Mutating a minibinder against archaeal SRP54

The target is an archaeal signal recognition particle SRP54 helical bundle domain-containing protein.

Target sequence: MALEGLSRGIFRSLGFLRSKRRLDEDELKEMTKSLRRALQEADFNVRQTKEIVERLEDRMREEEPRPGLDLQTHAMNILYMELV

Starting binder sequence: DDDDAERSRRKMELNLMRRLLIYNLGSIEKELKGDLDEDEREEYERQVERVKEMLREVAEELAAIDN

Backbone model:
């Protein structure tokens, strides 16, 4: 029913990262704005969405991907680490 | 080869979606313990059912990948 919609929304948002080695602040905000929208469309509440997006933003600013790791996979790993 | 990489990527995506869905389900279940009117309760219960359906889809797709 809705798994493909959730999948498409999240991975379209992270798709901004496929061709990039680094993000400037505007690009980071655009990606997280898109991710916030995808989560809200999947009925995540405002508080949960804020927590997830802010943690991702902070970690993306603080940490660079390991050598050879693409930025999209780096973002996915951060999300893994931040969800309990 | 390319099929192995794609399969691995999809498995990673599915596991991330599973974590997101479990996180969301936990929050909805906390809301259901609160003092809700009937319309709010019905809406949260529909959300629970949608999340459970998506978790079943994730489990099915992961099983297909592992075989």
């Amino acid at each position: 029913m809705a798994l493909e919609g959730l999948s498409r929304g999240i991975f379209r948002s992270l798709g901004f990262l496929r061709s990039k080695r680094r993000l400037d602040e505007d690009e980071l905000k655009e990606m997280t704005k898109s991710l916030r929208r995808a989560l809200q469309e999947a009925d995540f509440n405002v508080r949960q969405t804020k927590e997830i997006v802010e943690r991702l933003e902070d970690r993306m600013r603080e940490e660079e991907p390991r050598p050879g790791l693409d930025l999209q996979t780096h973002a996915m790993n951060i999300l893994y680490m931040e969800l309990v | 080869d390319d099929d192995d990489a794609e399969r691995s990527r999809r498995k990673m995506e599915l596991n991330l979606m599973r974590r997101l869905l479990i996180y969301n389900l936990g929050s909805i279940e906390k809301e259901l313990k609160g003092d809700l009117d009937e319309d709010e309760r019905e809406e949260y219960e529909r959300q629970v059912e949608r999340v459970k359906e998506m978790l079943r889809e994730v489990a099915e797709e992961l099983a297909a990948i592992d075989n």

All structures and binding effects here are computed predictions, not experimental measurements.

Q: Is Leu16Lys with Ser27Leu harmful or helpful to the complex?

A: Very harmful, by prediction. In the binder's first helix, Leu16 rests against the target's Phe11, Met76, Leu79 and Tyr80, while Ser27 hydrogen-bonds to target Asn45 and Gln48. The variant cannot be placed reliably. Putting charge in a greasy patch and removing a hydroxyl could both contribute.

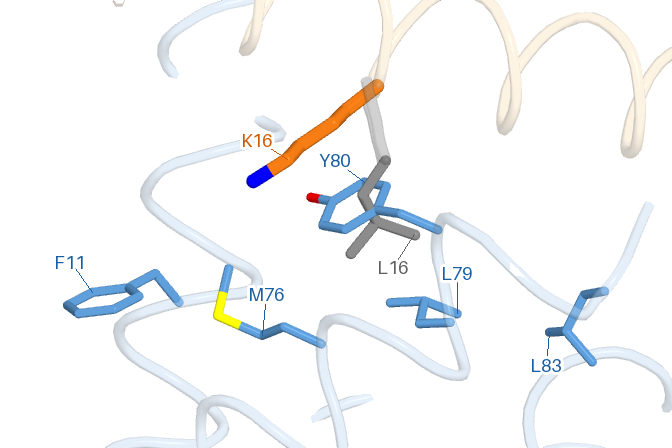
Leu16Lys near target Phe11, Met76, Leu79 and Tyr80, with the old side chain gray, the new one orange and target residues blue. Each close-up shows one of several predicted models, with close polar atoms joined by dashes; some don't hold up in repeat predictions, and the text doesn't count them.

Q: If we swap in Leu16Arg and Glu53Tyr, does the binder hold on any differently?

A: Yes, it is predicted to lose hold, and its placement is uncertain. Glu53, in the binder's second helix, has no stable target contact, so suspicion falls on the charge replacing Leu16.

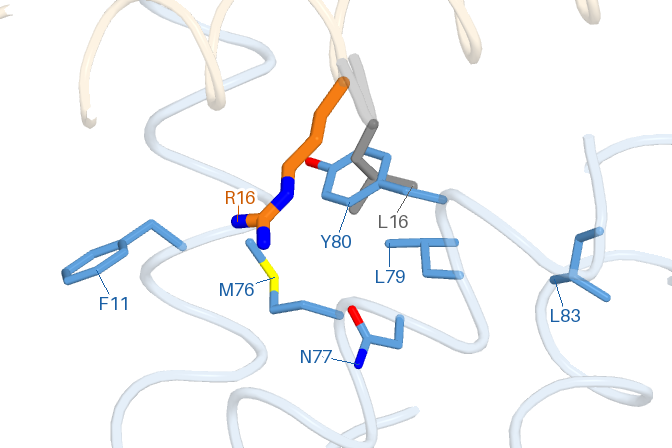
Leu16Arg near target Phe11, Met76, Leu79 and Tyr80.

Q: Does Arg9Glu with Asn24Gln help or hurt?

A: Neither, in the prediction. Binder Arg9 only grazes the target, and glutamate makes no lasting contact. Gln24 keeps asparagine's contact with target Phe44 and adds hydrogen bonds to Asp43 and Gln48, but binder Ser27 loses its bond to Asn45. Gains and losses may cancel.

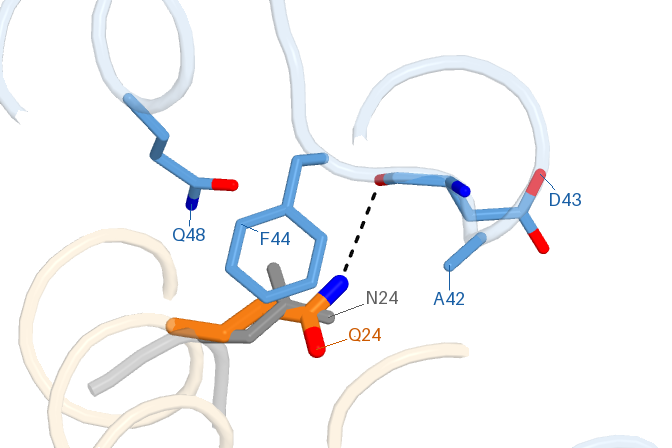
Asn24Gln near target Asp43, Phe44 and Gln48.

Q: What do Lys11Glu and Leu16Val do to affinity?

A: Nothing meaningful; predicted affinity holds steady. Binder position 11 stays off the interface. Val16 loses target Tyr80 but keeps Phe11, Met76 and Leu79, apparently enough nonpolar contact.

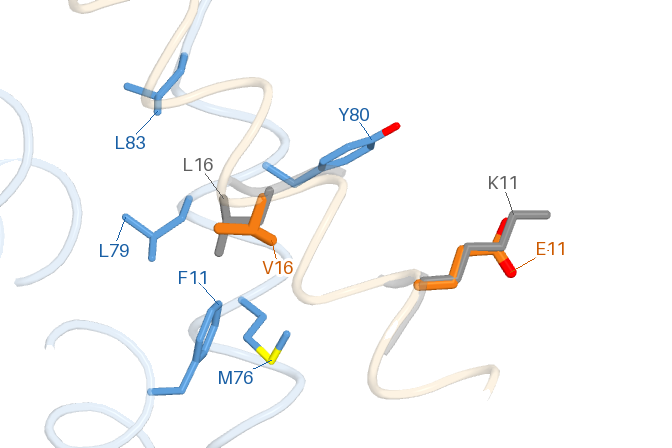
Leu16Val and Lys11Glu, with target Phe11, Met76, Leu79 and Tyr80.

Q: Tell me whether Leu16Ala with Asn24Gln affects binding.

A: It seems to: predicted binding weakens. Of leucine's four target partners, Ala16 keeps only Tyr80. Gln24 again adds hydrogen bonds and was tolerated earlier, so the undersized alanine is the likelier cause.

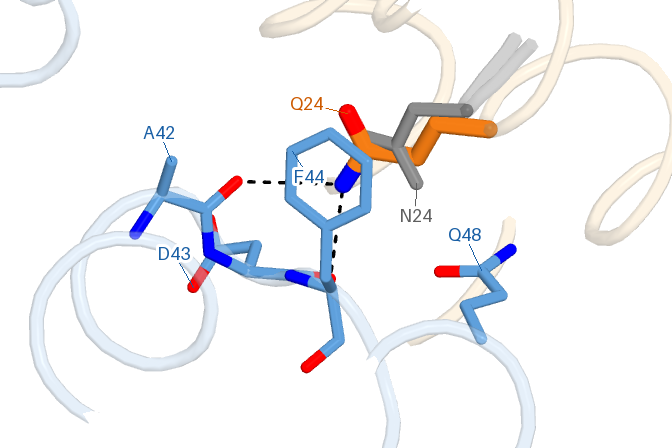
Asn24Gln beside target Ala42, Asp43, Phe44 and Gln48.

Q: Are Arg9Trp and Val58Ile harmful or helpful?

A: Neither; the prediction is roughly neutral. Trp9 lies against target Gln72 and Met76, which arginine only brushed, though binder Met12 loses target Thr73. In the second helix, Ile58 meets target Leu3 just as valine does.

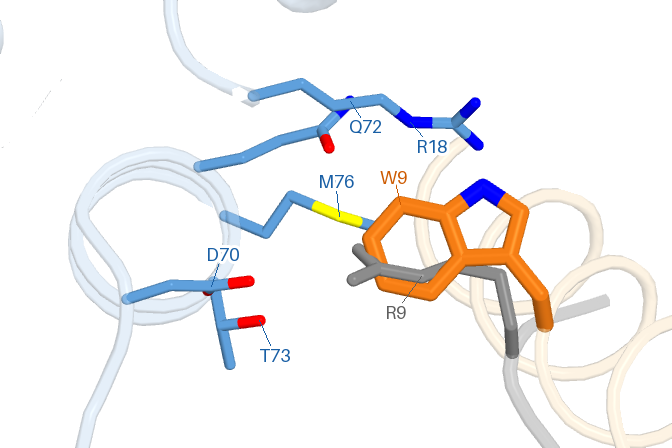
Arg9Trp near target Gln72, Thr73 and Met76.

Q: With Leu16Met and Met17Ala, does the binder grip differently?

A: Yes, its predicted grip loosens, and no dependable pose emerges. Binder Met17 covers target Leu3, Ser7 and Phe11, a span alanine probably cannot fill. The more flexible methionine at 16 may share the blame.

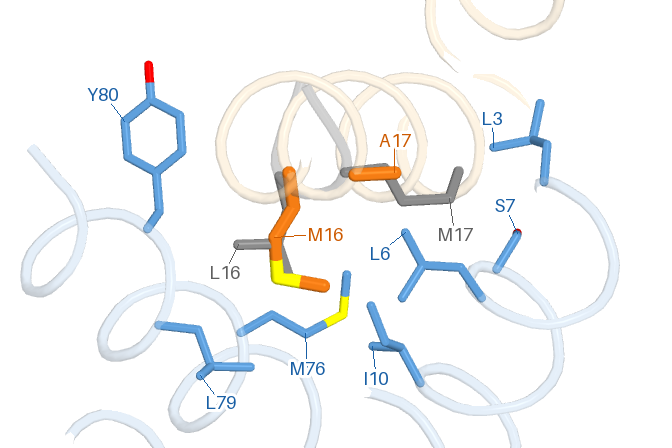
Leu16Met and Met17Ala near target Leu3, Ser7, Met76, Leu79 and Tyr80.

Q: Do Met17Glu and Glu31Asp help or hurt?

A: They hurt badly in the model, leaving the binder's position unresolved. Glu17 would bring charge to a largely nonpolar site, and the shorter Asp31 may not preserve Glu31's salt bridge to target Arg47.

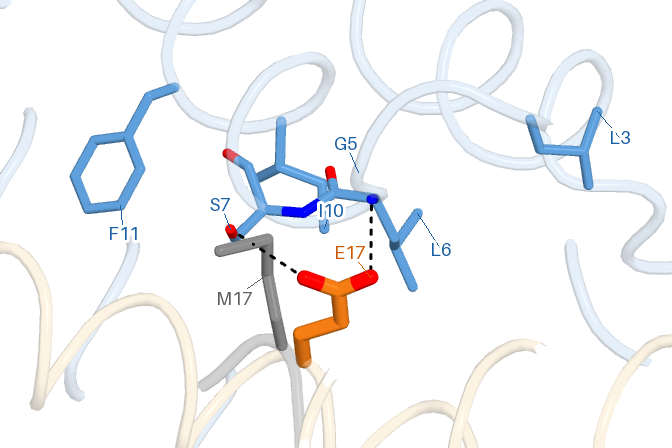
Met17Glu near target Leu3, Leu6, Ser7, Ile10 and Phe11.

Q: What does Arg9Phe with Asn24Gln do to affinity?

A: Computed affinity stays about level. Like tryptophan, Phe9 leans on target Gln72 and Met76, while Gln24 bonds to the backbone of target Ala42 and Asp43. These extra contacts bring no evident benefit, and the parent sequence remains the starting one.

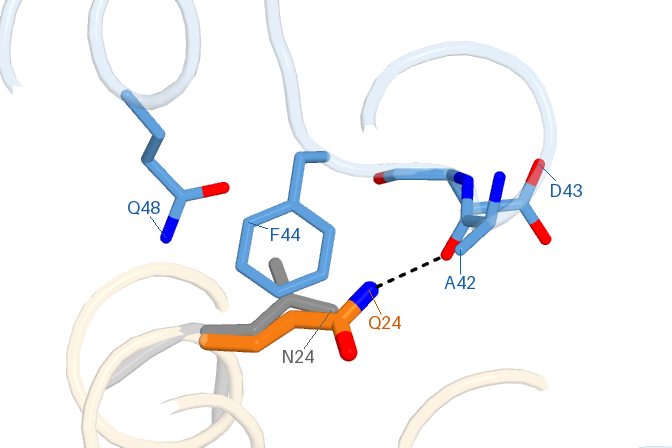
Asn24Gln with target Ala42, Asp43, Phe44 and Gln48.

Q: Tell me whether Glu31Trp and Arg50Lys affect binding.

A: They seem to: predicted binding improves. Trp31 gives up the salt bridge to target Arg47 and lies across Asn45, Arg47 and Gln48. Lys50, in the second helix, retains arginine's salt bridge to target Asp43. A broad ring covering polar side chains may be worth more than an exposed ion pair, though neither mutation is tested alone. Both enter the parent sequence.

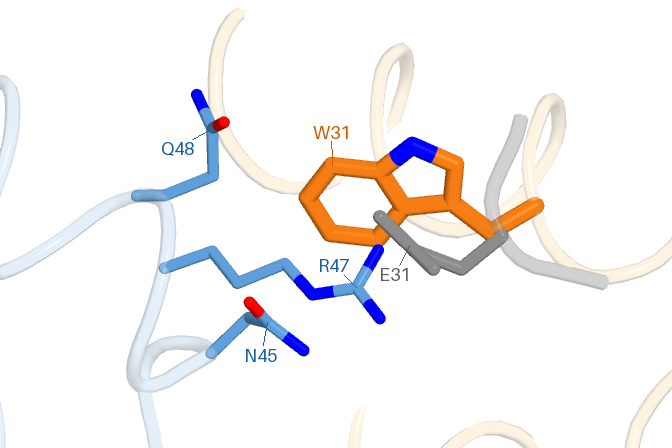
Glu31Trp near target Asn45, Arg47 and Gln48, with the old binder superimposed on the new pose.

Q: Is Leu16Ile with Tyr23Lys harmful or helpful?

A: Strongly harmful, the model says. Ile16 loses target Leu79. Binder Tyr23, which in the starting complex touches target Gln48, Ile52 and Leu83 and hydrogen-bonds to Glu51, becomes a lysine that keeps only Gln48. Since valine was tolerated at 16, losing the ring probably matters more.

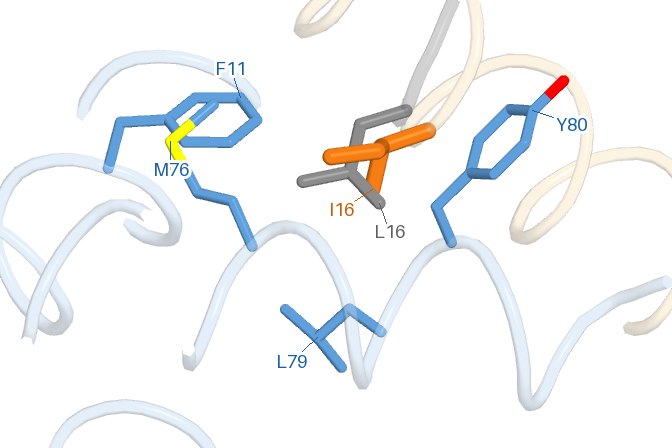
Leu16Ile near target Phe11, Met76, Leu79 and Tyr80.

Q: If we introduce Glu13Met and Leu14Ala, does the hold change?

A: Yes, the predicted hold is far weaker. Binder Glu13 touches target Phe11; methionine adds Ile10 and Met76. Ala14 loses only a glancing contact with target Leu3. Binder Leu16 also loses Phe11, and Arg10 its hydrogen bond to target Ser7, so crowding is possible, but the contacts don't clearly explain so large a drop.

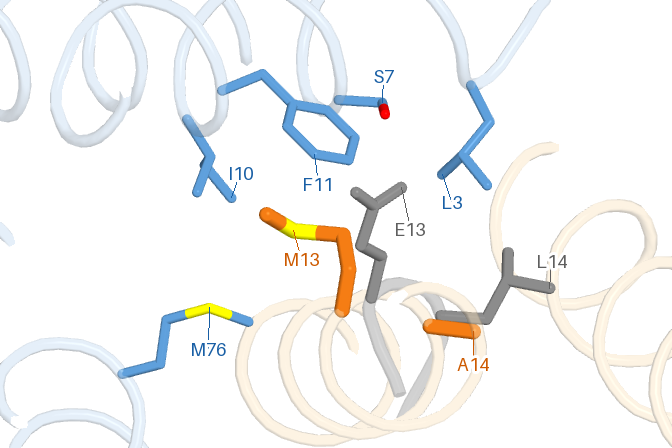
Glu13Met and Leu14Ala near target Leu3, Ser7, Ile10, Phe11 and Met76.

Q: Does Glu13Ala with Glu53Gln help or hurt?

A: It is predicted to hurt greatly, with no trustworthy pose. Binder Glu53 merely skims target Ala2, so the likelier cause is removing Glu13's side chain from beside target Phe11.

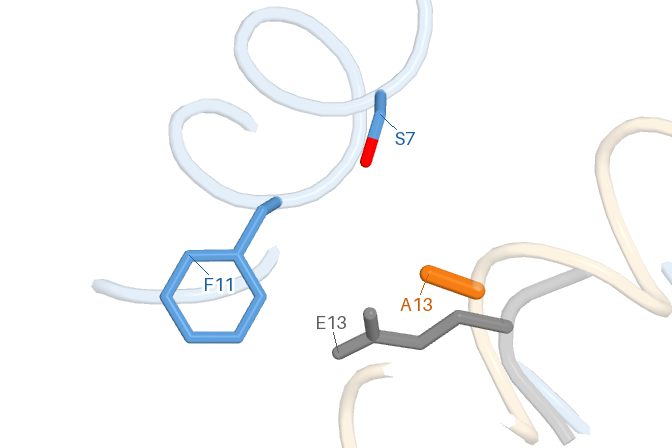
Glu13Ala near target Ser7 and Phe11.

Q: What do Met17Leu and Ile28Leu do to affinity?

A: They raise predicted affinity. Leu17 keeps methionine's contacts with target Leu6, Ser7 and Phe11 and trades Leu3 for Ile10. Leu28 touches target Asn45, as isoleucine does. Branched leucine may fit the nonpolar site at 17 more snugly, but the credit belongs to the pair, and both join the parent sequence.

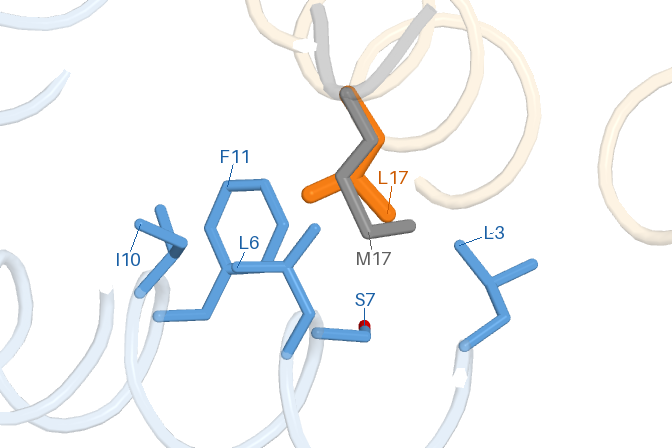
Met17Leu near target Leu3, Leu6, Ser7, Ile10 and Phe11.

Q: Tell me whether Glu13Gln with Gln47Lys affects binding.

A: It seems to: modelled binding weakens sharply. Gln13 still touches target Phe11 but lacks glutamate's charge. In the second helix, Lys47 abandons glutamine's hydrogen bond to target Asn45 and rests against Asp43, while binder Leu17 loses target Ile10 and Leu21 loses Phe44. Either mutation could be responsible.

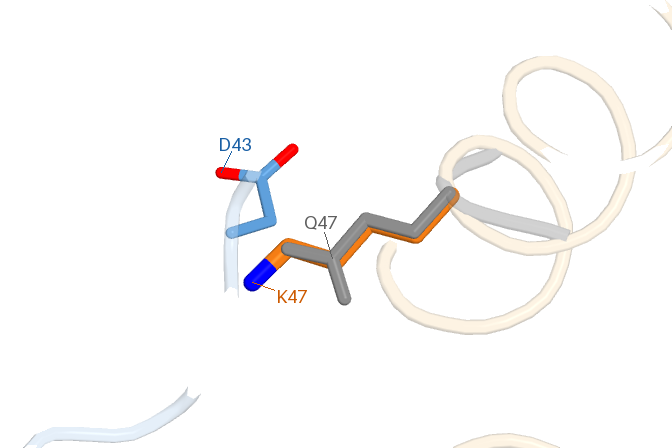
Gln47Lys near target Asp43, with the old binder superimposed on the new pose.

Q: Are Glu13Asp and Lys50Glu harmful or helpful?

A: Very harmful in the prediction, which settles on no reliable arrangement. Glu50 would replace a salt bridge to target Asp43 with repulsion. Asp13 keeps the charge but may be too short to reach target Phe11.

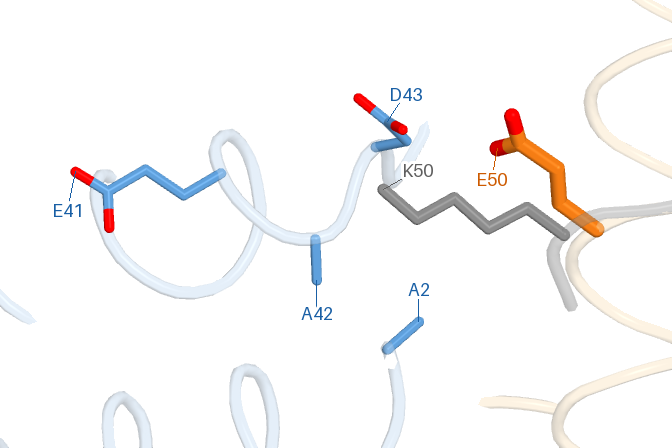
Lys50Glu near target Ala2, Glu41, Ala42 and Asp43.

Q: If we swap in Val51Ala and Val58Ile, does the binder hold on differently?

A: Yes, it is predicted to hold on better. Binder position 51 has no sustained target contact before or after, and position 58 still meets target Leu3. Val58Ile was part of a neutral variant earlier, and the contacts don't explain this gain. Both mutations are kept.

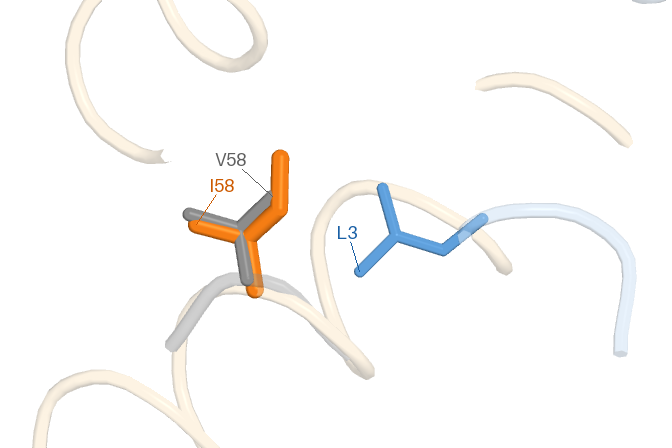
Val58Ile beside target Leu3.

That last variant is the best overall, carrying Met17Leu, Ile28Leu, Glu31Trp, Arg50Lys, Val51Ala and Val58Ile. It is predicted to bind far better than the starting binder, with a confidently modelled interface.

Final binder sequence: DDDDAERSRRKMELNLLRRLLIYNLGSLEKWLKGDLDEDEREEYERQVEKAKEMLREIAEELAAIDN

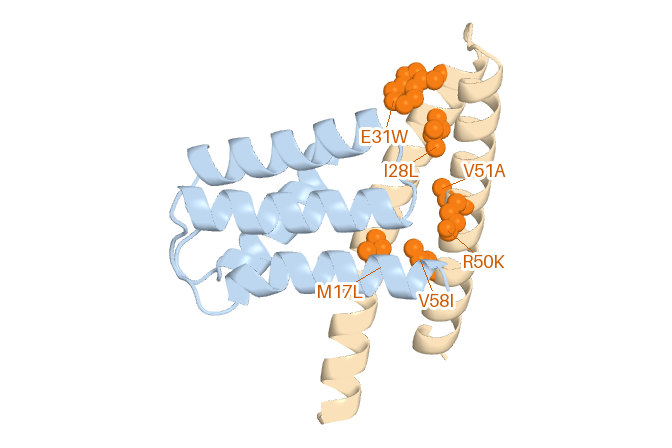
The whole final complex, with the target pale blue, the binder pale orange and side chains that differ from the start as orange spheres.

So what does this target want? The predictions favor a nonpolar core on the binder's first helix: leucine or valine at 16 against target Phe11, Met76 and Leu79, leucine at 17 against Leu6, Ile10 and Phe11, and Leu20 and Leu21 against Phe44. Farther along, they favor aromatic rings, with Tyr23 reaching target Ile52 and Leu83 and Trp31 covering Asn45, Arg47 and Gln48. On the second helix, they favor a positive residue at 50 facing target Asp43, Gln47 bonding to Asn45, and nonpolar residues at 54 and 58 against Leu3.

Since every variant carries two mutations, the warnings are inferences. The predictions disfavor charge or alanine at binder positions 16 and 17, lysine at 23 or 47, and glutamate at 50. They also favor leaving Glu13 alone: despite its modest contact, every variant replacing it fares far worse.